Designing an antibody against a TolC family protein

Target, a TolC family protein from Gammaproteobacteria: MENAYLGWQTQRTSLQHQVDGLVVADRLLDRSRRLFEAGQVDATVVAEAERGTLSQRAALVRARADAAVQWGVLAKALSGSPEHVNLQSSP

Starting antibody Fv, its heavy (H:) and light (L:) chains each numbered sequentially: VH: EVQLVESGGGVVQPGRSLRLSCAASGFTISSSNVHWVRQAPGKGPEWVAVINSGEGRTHSADSVKGRFTISRDNSFNTLYLQMNSLGPEDTAVYYCAREEVRVTPDKIVATFKFWGQGTLVTVSS VL: QSVLTQPPSVSGAPGQRVTISCTGSSSNIDEDYGVHWYQQLPGRAPKLLIFDDDERPSGVPDRFSGSKSGTSASLAITGLQTEDEAYYYCQSFDDSLKENVFGGGTKVTVL

Structure prediction before any mutation:
Amino acid sequence: MENAYLGWQTQRTSLQHQVDGLVVADRLLDRSRRLFEAGQVDATVVAEAERGTLSQRAALVRARADAAVQWGVLAKALSGSPEHVNLQSSP
Amino acid sequence: EVQLVESGGGVVQPGRSLRLSCAASGFTISSSNVHWVRQAPGKGPEWVAVINSGEGRTHSADSVKGRFTISRDNSFNTLYLQMNSLGPEDTAVYYCAREEVRVTPDKIVATFKFWGQGTLVTVSS
Amino acid sequence: QSVLTQPPSVSGAPGQRVTISCTGSSSNIDEDYGVHWYQQLPGRAPKLLIFDDDERPSGVPDRFSGSKSGTSASLAITGLQTEDEAYYYCQSFDDSLKENVFGGGTKVTVL
Repeated sequence: MENAYLGWQTQRTSLQHQVDGLVVADRLLDRSRRLFEAGQVDATVVAEAERGTLSQRAALVRARADAAVQWGVLAKALSGSPEHVNLQSSP
Repeated sequence: EVQLVESGGGVVQPGRSLRLSCAASGFTISSSNVHWVRQAPGKGPEWVAVINSGEGRTHSADSVKGRFTISRDNSFNTLYLQMNSLGPEDTAVYYCAREEVRVTPDKIVATFKFWGQGTLVTVSS
Repeated sequence: QSVLTQPPSVSGAPGQRVTISCTGSSSNIDEDYGVHWYQQLPGRAPKLLIFDDDERPSGVPDRFSGSKSGTSASLAITGLQTEDEAYYYCQSFDDSLKENVFGGGTKVTVL
């Protein structure tokens, strides 16, 4: 129980970090495109931001897969205990 | 080692034209974004124009659009500002400045790290 | 009128702390664009003092510091020295104008 809960909680925190990272990457990409159109940066800056967003999306896909595995582990562990906490839905 | 030296300032009558130069040394002028920034007496600086690295895309402030043209000559490593239809509001010290750009996963930071000494333009009748 | 608003002057005795405000709007001071500070001695070009809200270039003493909150930024000078007497300007990028914008400047006077 405790090990499964801690494993799920670790992956939930990791998933939130990846979601937050994608929000930041998307904002940077949008800003870099605006700056490029205003002549303040060149195309290499936009390309770097595009690669960063793609990398962050790949990381999010991996984090969602990991969280789904740990949610399954927690759900199995909870079926052997009548004590439940209010849990978030599986991602 | 990076140096920028402006020249071409002087006293001109309203309605006239003037061409400023900025000689660069210690870097290749086409490898950086380079700007003109002006400062009227007793006032804060005012950004005027930029020419980008590489292909040399340009942008100008609305206050000078249509009147001022930024350009460069890569063979002389020199930045130019062509100023047409000058008025008293254009009286200022004109600086050229090299942009420093830093890109991190969460920020784009562009600053004016290197400045020339400036050249004075006075528009007076 | 400057796009970024600064007090026209501040003063302090040697060794004291002074602060300089820089007030903008959501189009020019926000999480997307950093605020930069320049020191200008009489008859000289501006010199980059603080960049990206709170970063110091090498060679700038640690008694200079910057911060940003909401649509405002602040430059602080601690341990004020006579050589700090200068004009100080904030600068950012305005996304509405598509231009770099500066404050009107603050004269720091050492008493």

Every structure and binding outcome here is computed, not measured.

1. H:T104Y changes a CDR-H3 threonine that grazes the target's Leu28 (target residues carry no prefix). True or false: this swap costs some predicted binding. Prediction: False; binding is about the same. Tyrosine also only grazes Leu28, so its ring apparently adds little. The starting design remains the parent, meaning the best design so far.

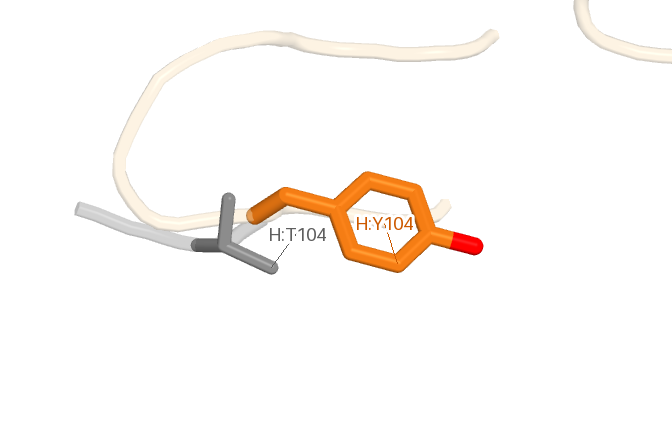
H:T104Y, with no target residue near enough to draw; close-ups show old side chains in gray, new ones in orange and target residues in blue. Dashes in these pictures mark polar contacts in a single prediction; the description keeps to bonds found in a majority of the models.

2. H:K107L + H:I108Y alters two CDR-H3 neighbors. H:Lys107 brushes Leu28 and Arg31, while H:Ile108 packs against Leu28, Ser32, Leu35 and Val45. Any binding penalty? Prediction: Yes, a penalty, and no reliable bound structure emerges. Tyrosine may be too bulky for that largely hydrophobic patch, though the two swaps cannot be separated.

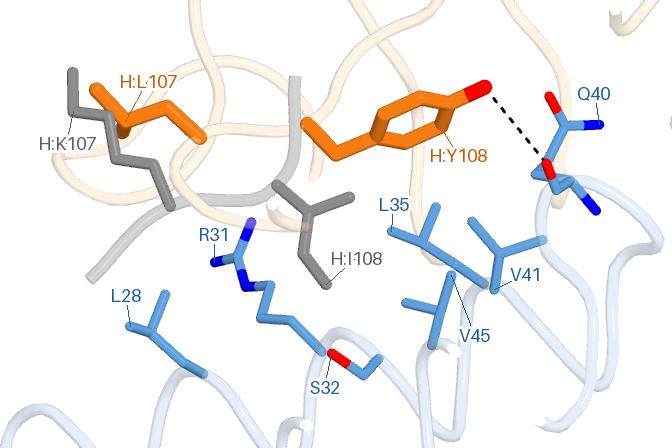
H:K107L + H:I108Y, with target residues including Leu28, Arg31, Leu35 and Val45.

3. L:D32R replaces a CDR-L1 aspartate that forms salt bridges with Arg27 and Arg34 and a backbone hydrogen bond with Arg31. Where does this variant land relative to the parent? Prediction: Below it. Its placement on the target is uncertain, probably because a positive charge now faces three arginines.

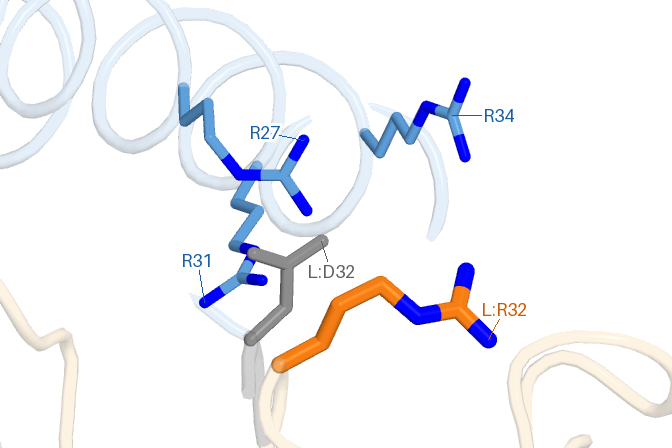
L:D32R beside Arg27, Arg31 and Arg34.

4. L:D32K puts lysine in place of the same arginine-binding aspartate. What does it do to binding? Prediction: It weakens binding, again without a dependable pose. Lysine is slimmer than arginine but also positive, which suggests that charge is the trouble.

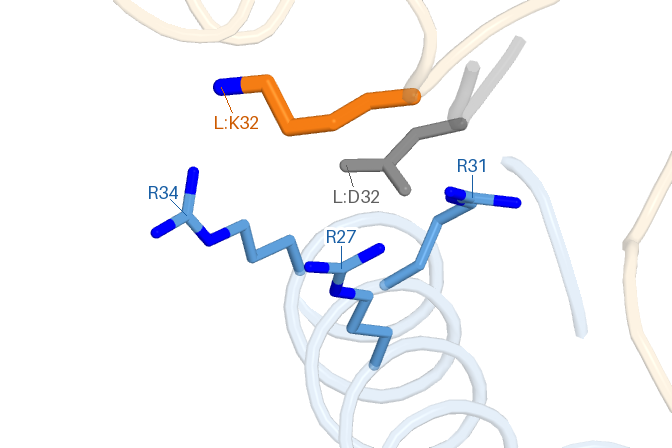
L:D32K beside Arg27, Arg31 and Arg34.

5. H:E99Q neutralizes a CDR-H3 glutamate in slight contact with Gln40. Up, down or flat: binding after this swap? Prediction: Up. Glutamine still only skims Gln40, but L:Asp32 gains a salt bridge with Arg31. A neutral amide may be easier to bury than a charge, though the local contacts do not explain the gain. This variant becomes the parent.

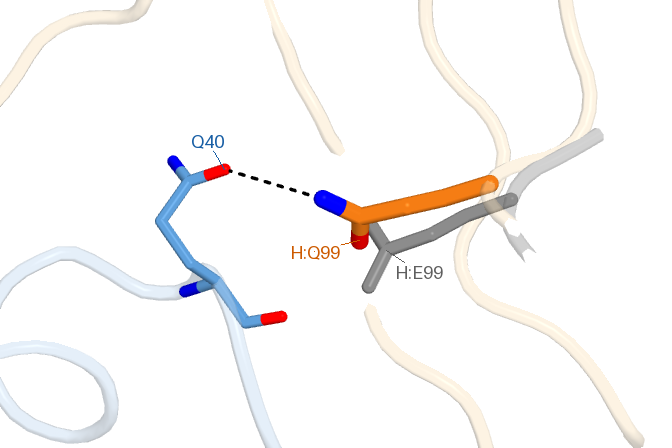
H:E99Q near Gln40.

6. H:Q99E + L:D32G restores the glutamate near Gln40 and removes the side chain that now bridges Arg27, Arg31 and Arg34. True or false: the pair costs some predicted binding. Prediction: True, binding is lost. H:Glu99 lightly touches Gly39, Gln40 and Val41, and L:Gly32 merely brushes Arg31. L:Glu31 stops packing against Arg27, and L:Tyr33 loses its hydrogen bond to Arg34. Both the lost salt bridges and the reversal of a helpful swap probably contribute.

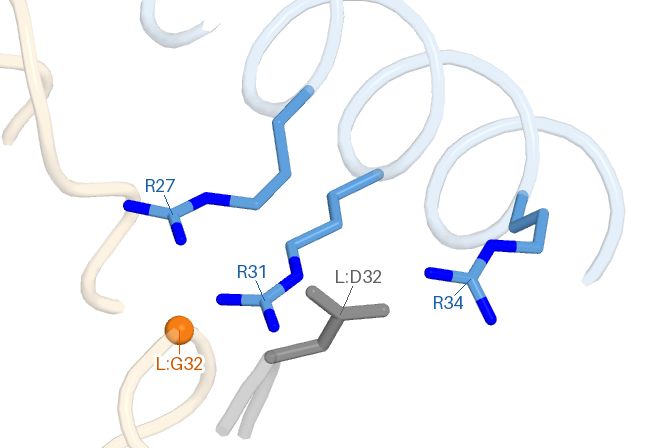
L:D32G beside Arg27, Arg31 and Arg34.

7. H:N52K + H:I108E + L:Y33R adds three charges. H:Asn52, in CDR-H2, hydrogen-bonds to the Gly39 backbone; H:Ile108 covers the patch around Leu35; L:Tyr33 lies against Arg31 and Leu35 and hydrogen-bonds to Arg34. Any binding penalty? Prediction: Yes, a large one, with no credible pose. Glutamate against hydrophobic residues and arginine among arginines are both plausible causes.

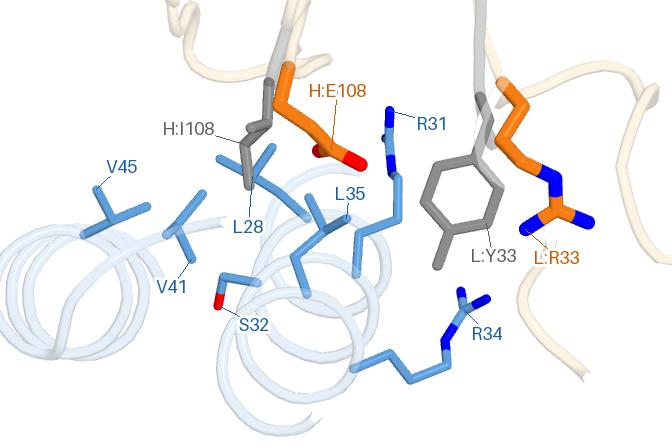
H:I108E + L:Y33R overlaid on the parent's pose, with target residues including Leu28, Arg31, Arg34 and Leu35.

8. H:D106Y + L:F93Y + L:D95L changes both third CDRs. H:Asp106 has a backbone hydrogen bond with Arg31, L:Phe93 rests on Leu35, Ala38 and Gln40, and L:Asp95 forms a salt bridge with Arg34. Where does the variant land? Prediction: Far below the parent, and its binding mode is unresolved. Removing two acids near the arginines may be responsible, but no swap is isolated.

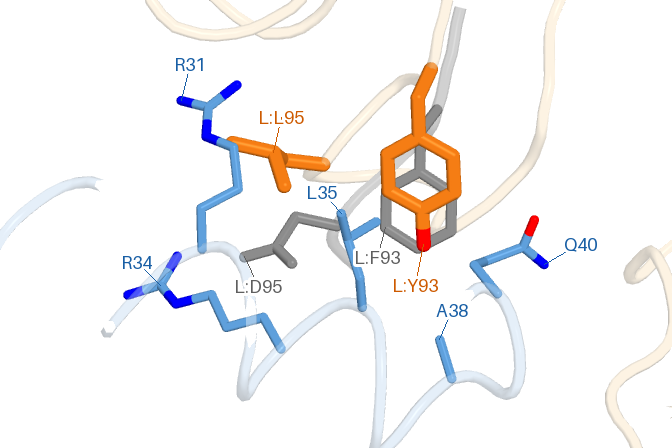
L:F93Y + L:D95L with Arg31, Arg34, Leu35, Ala38 and Gln40.

9. L:E31D shortens a CDR-L1 glutamate that packs against Arg27 and forms a salt bridge with it. What does this do to binding? Prediction: Nothing notable; binding holds steady. Aspartate only grazes Arg27 and Arg31, so that bridge seems dispensable, at least while the negative charge stays. The parent is unchanged.

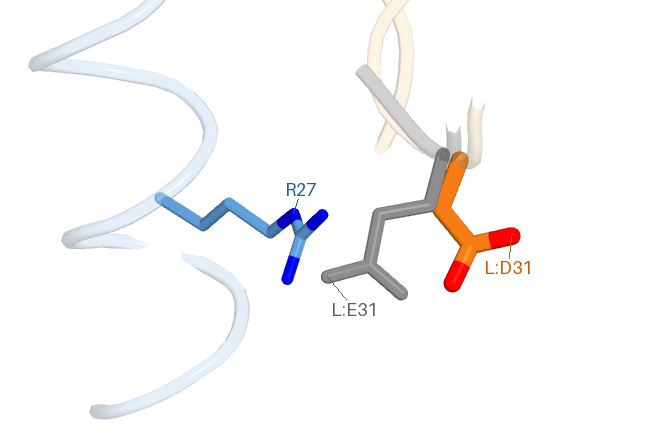
L:E31D near Arg27.

10. H:S53E + H:I108W + L:E31Y replaces a CDR-H2 serine hydrogen-bonded to Asp42, the isoleucine on the hydrophobic patch, and the glutamate paired with Arg27. Up, down or flat? Prediction: Binding is sharply down, and no trustworthy complex forms. Glutamate could repel Asp42, tryptophan could crowd the patch, and tyrosine gives up a favorable charge; any of these might matter.

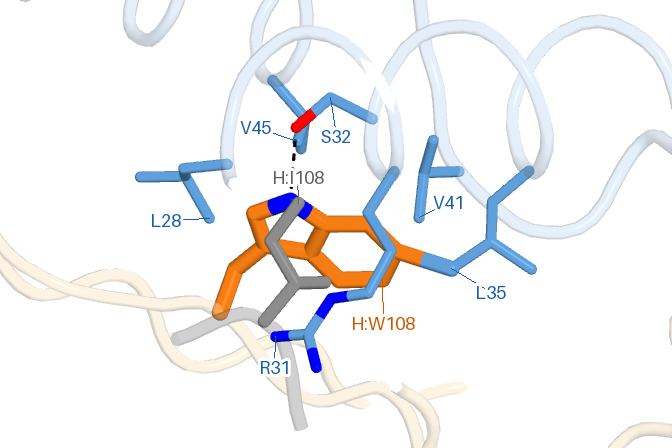
H:I108W with target residues including Leu28, Ser32, Leu35 and Val45.

11. L:D32L exchanges the aspartate bridging three arginines for a nonpolar residue of similar shape. True or false: this costs some predicted binding. Prediction: True. Leucine packs against Arg27 and Arg31, and L:Asp30 and L:Asp95 pick up salt bridges with Arg31, but L:Glu31 loses its Arg27 packing and L:Tyr33 its Arg34 hydrogen bond. Packing apparently cannot replace a well-placed negative charge here.

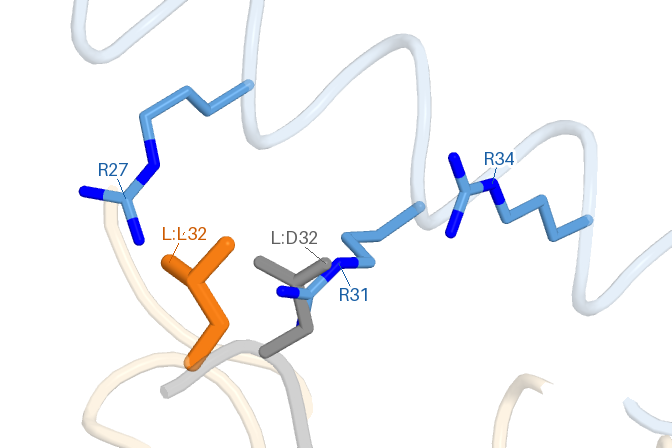
L:D32L beside Arg27, Arg31 and Arg34.

12. H:I108V + L:D32E + L:D95N makes conservative changes to the isoleucine on the patch, the aspartate among the arginines, and the aspartate paired with Arg34. Any binding penalty? Prediction: Yes. H:Val108 packs against only Leu35 and Val45, though it makes a backbone hydrogen bond with Arg31. L:Glu32 keeps just the Arg34 salt bridge, and L:Asn95 touches Arg34 without one. Exact reach and charge probably both count, but the blame cannot be divided.

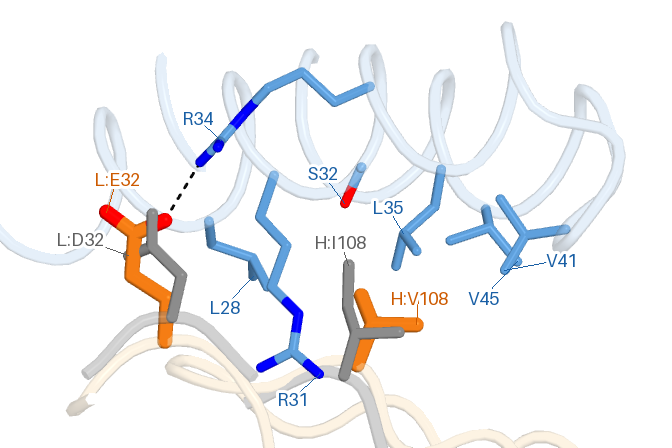
H:I108V + L:D32E with target residues including Leu28, Arg31, Arg34, Leu35 and Val45.

13. H:N33T replaces a CDR-H1 asparagine hydrogen-bonded to the Gln40 backbone. Where does the variant land? Prediction: Above the parent, which it replaces. Threonine only skims Gly39 and Gln40, and H:Arg57 loses a hydrogen bond to the Phe36 backbone. However, H:Asn52 and H:Glu55 gain hydrogen bonds to the backbones of Val41 and Ala43, respectively. The shorter side chain may let CDR-H2 settle better against this target loop.

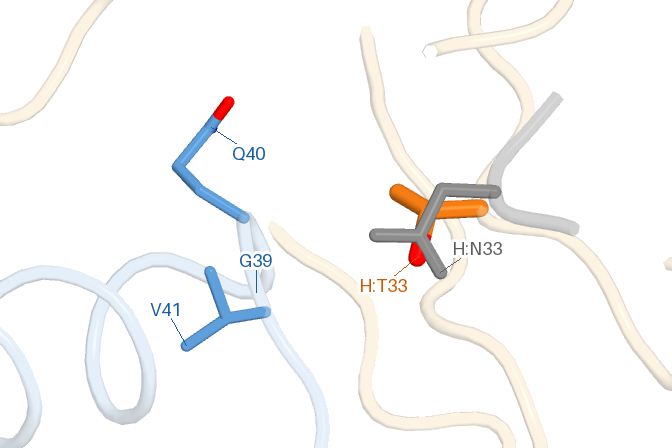
H:N33T near Gly39, Gln40 and Val41.

14. L:N100Y replaces a CDR-L3 asparagine hydrogen-bonded to Gln40. What does it do to binding? Prediction: It weakens binding greatly, leaving no convincing pose. A large ring probably cannot fit where the small amide meets Gln40.

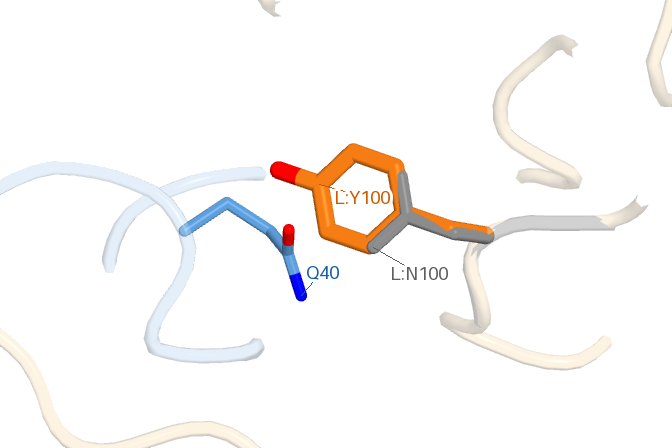
L:N100Y overlaid on the parent's pose, beside Gln40.

15. H:K107R + L:F93Y changes the lysine that brushes Leu28 and Arg31 and the phenylalanine on Leu35, Ala38 and Gln40. Up, down or flat? Prediction: Binding is up, and both swaps enter the parent. H:Arg107 remains peripheral, L:Tyr93 packs against Leu35 and Gln40, and H:Ser53 gains packing against Asp42. These small shifts do not clearly explain the gain or show which swap supplies it. They do suggest that L:F93Y alone did not sink variant 8.

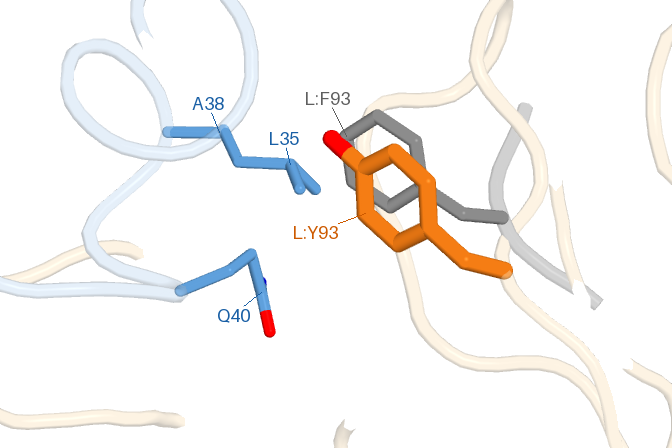
L:F93Y with Leu35, Ala38 and Gln40.

16. H:S53A + H:R107Q + L:Y93L removes the hydroxyl bonded to Asp42, the positive charge near Leu28 and Arg31, and the ring on Leu35 and Gln40. True or false: these swaps cost some predicted binding. Prediction: False; binding improves, and all three are carried forward. H:Ala53 still packs against Asp42, while H:Gln107 and L:Leu93 make only light contacts. H:Val50, H:Val101 and H:Val103 gain packing against Gln40, Val41 and Leu28, respectively, as some contacts with Gly39 and Ala43 disappear. Smaller side chains and less positive charge may allow a better fit, though no single swap can claim it.

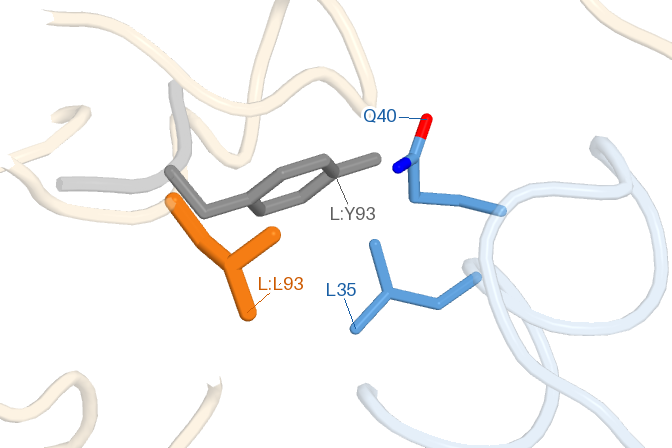
L:Y93L with Leu35 and Gln40, the old binder overlaid on the new pose.

17. H:V103F + L:K98T changes a CDR-H3 valine nestled against Leu28, Glu48 and Ala49 and a CDR-L3 lysine lying along Arg34, Leu35 and Ala38. Any binding penalty? Prediction: Yes, a large one. H:Phe103 adds Val45 but loses a backbone hydrogen bond with Glu48. L:Thr98 keeps only Ala38 of the old contacts and gains a backbone hydrogen bond with Gln40. The valine packing just gained at Gln40 and Val41 disappears. The ring may displace CDR-H3, or threonine may be too short to cover the helix.

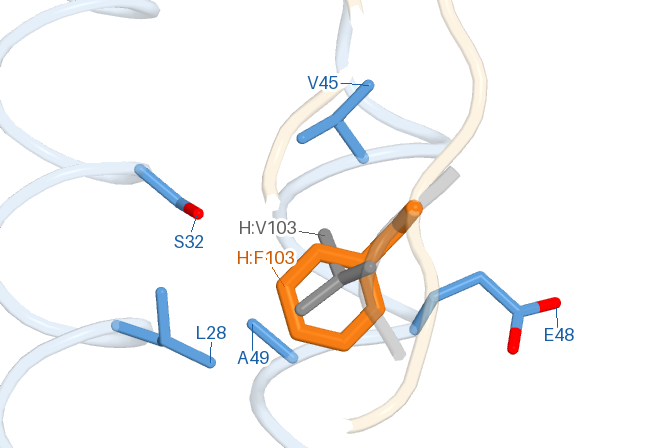
H:V103F with Leu28, Ser32, Val45, Glu48 and Ala49.

The best design is variant 16, which differs from the start by H:N33T + H:S53A + H:E99Q + H:K107Q + L:F93L. Its predicted binding is far better than the start's, and its interface is modelled with confidence.

Final sequence: VH: EVQLVESGGGVVQPGRSLRLSCAASGFTISSSTVHWVRQAPGKGPEWVAVINAGEGRTHSADSVKGRFTISRDNSFNTLYLQMNSLGPEDTAVYYCARQEVRVTPDQIVATFKFWGQGTLVTVSS VL: QSVLTQPPSVSGAPGQRVTISCTGSSSNIDEDYGVHWYQQLPGRAPKLLIFDDDERPSGVPDRFSGSKSGTSASLAITGLQTEDEAYYYCQSLDDSLKENVFGGGTKVTVL

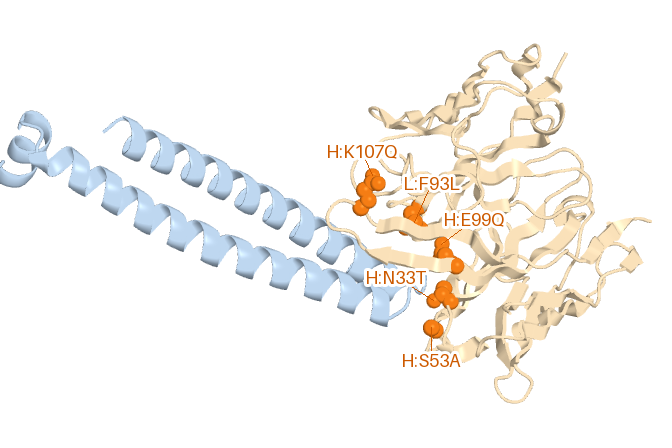
The final complex, with the target pale blue, the binder pale orange and the side chains that differ from the start as orange spheres.

For this target, the predictions favor an acidic CDR-L1 facing the arginine-rich helix. L:Asp32 is the best-supported anchor, bridging Arg27 and Arg31 in the final model, with L:Asp30 and L:Glu31 alongside; aspartate also serves at L:31. L:Tyr33 and L:Asp95 pack against Arg31, and the long L:Lys98 covers Arg34, Leu35 and Ala38.

On the hydrophobic surface around Leu28, Val41 and Val45, the models favor branched aliphatic residues: H:Val101, H:Val103 and H:Ile108. Near the loop from Gly39 to Asp42, they favor compact or neutral ones: H:Thr33, H:Val50, H:Asn52, H:Ala53, H:Gln99 and L:Asn100. H:Glu55 and H:Arg57 add packing against Phe36.

The predictions argue against positive or nonpolar residues at L:32 and tyrosine at L:100. Aromatic rings at H:103 or H:108, and a charge at H:108, also look unfavorable, although these appear only alongside other swaps.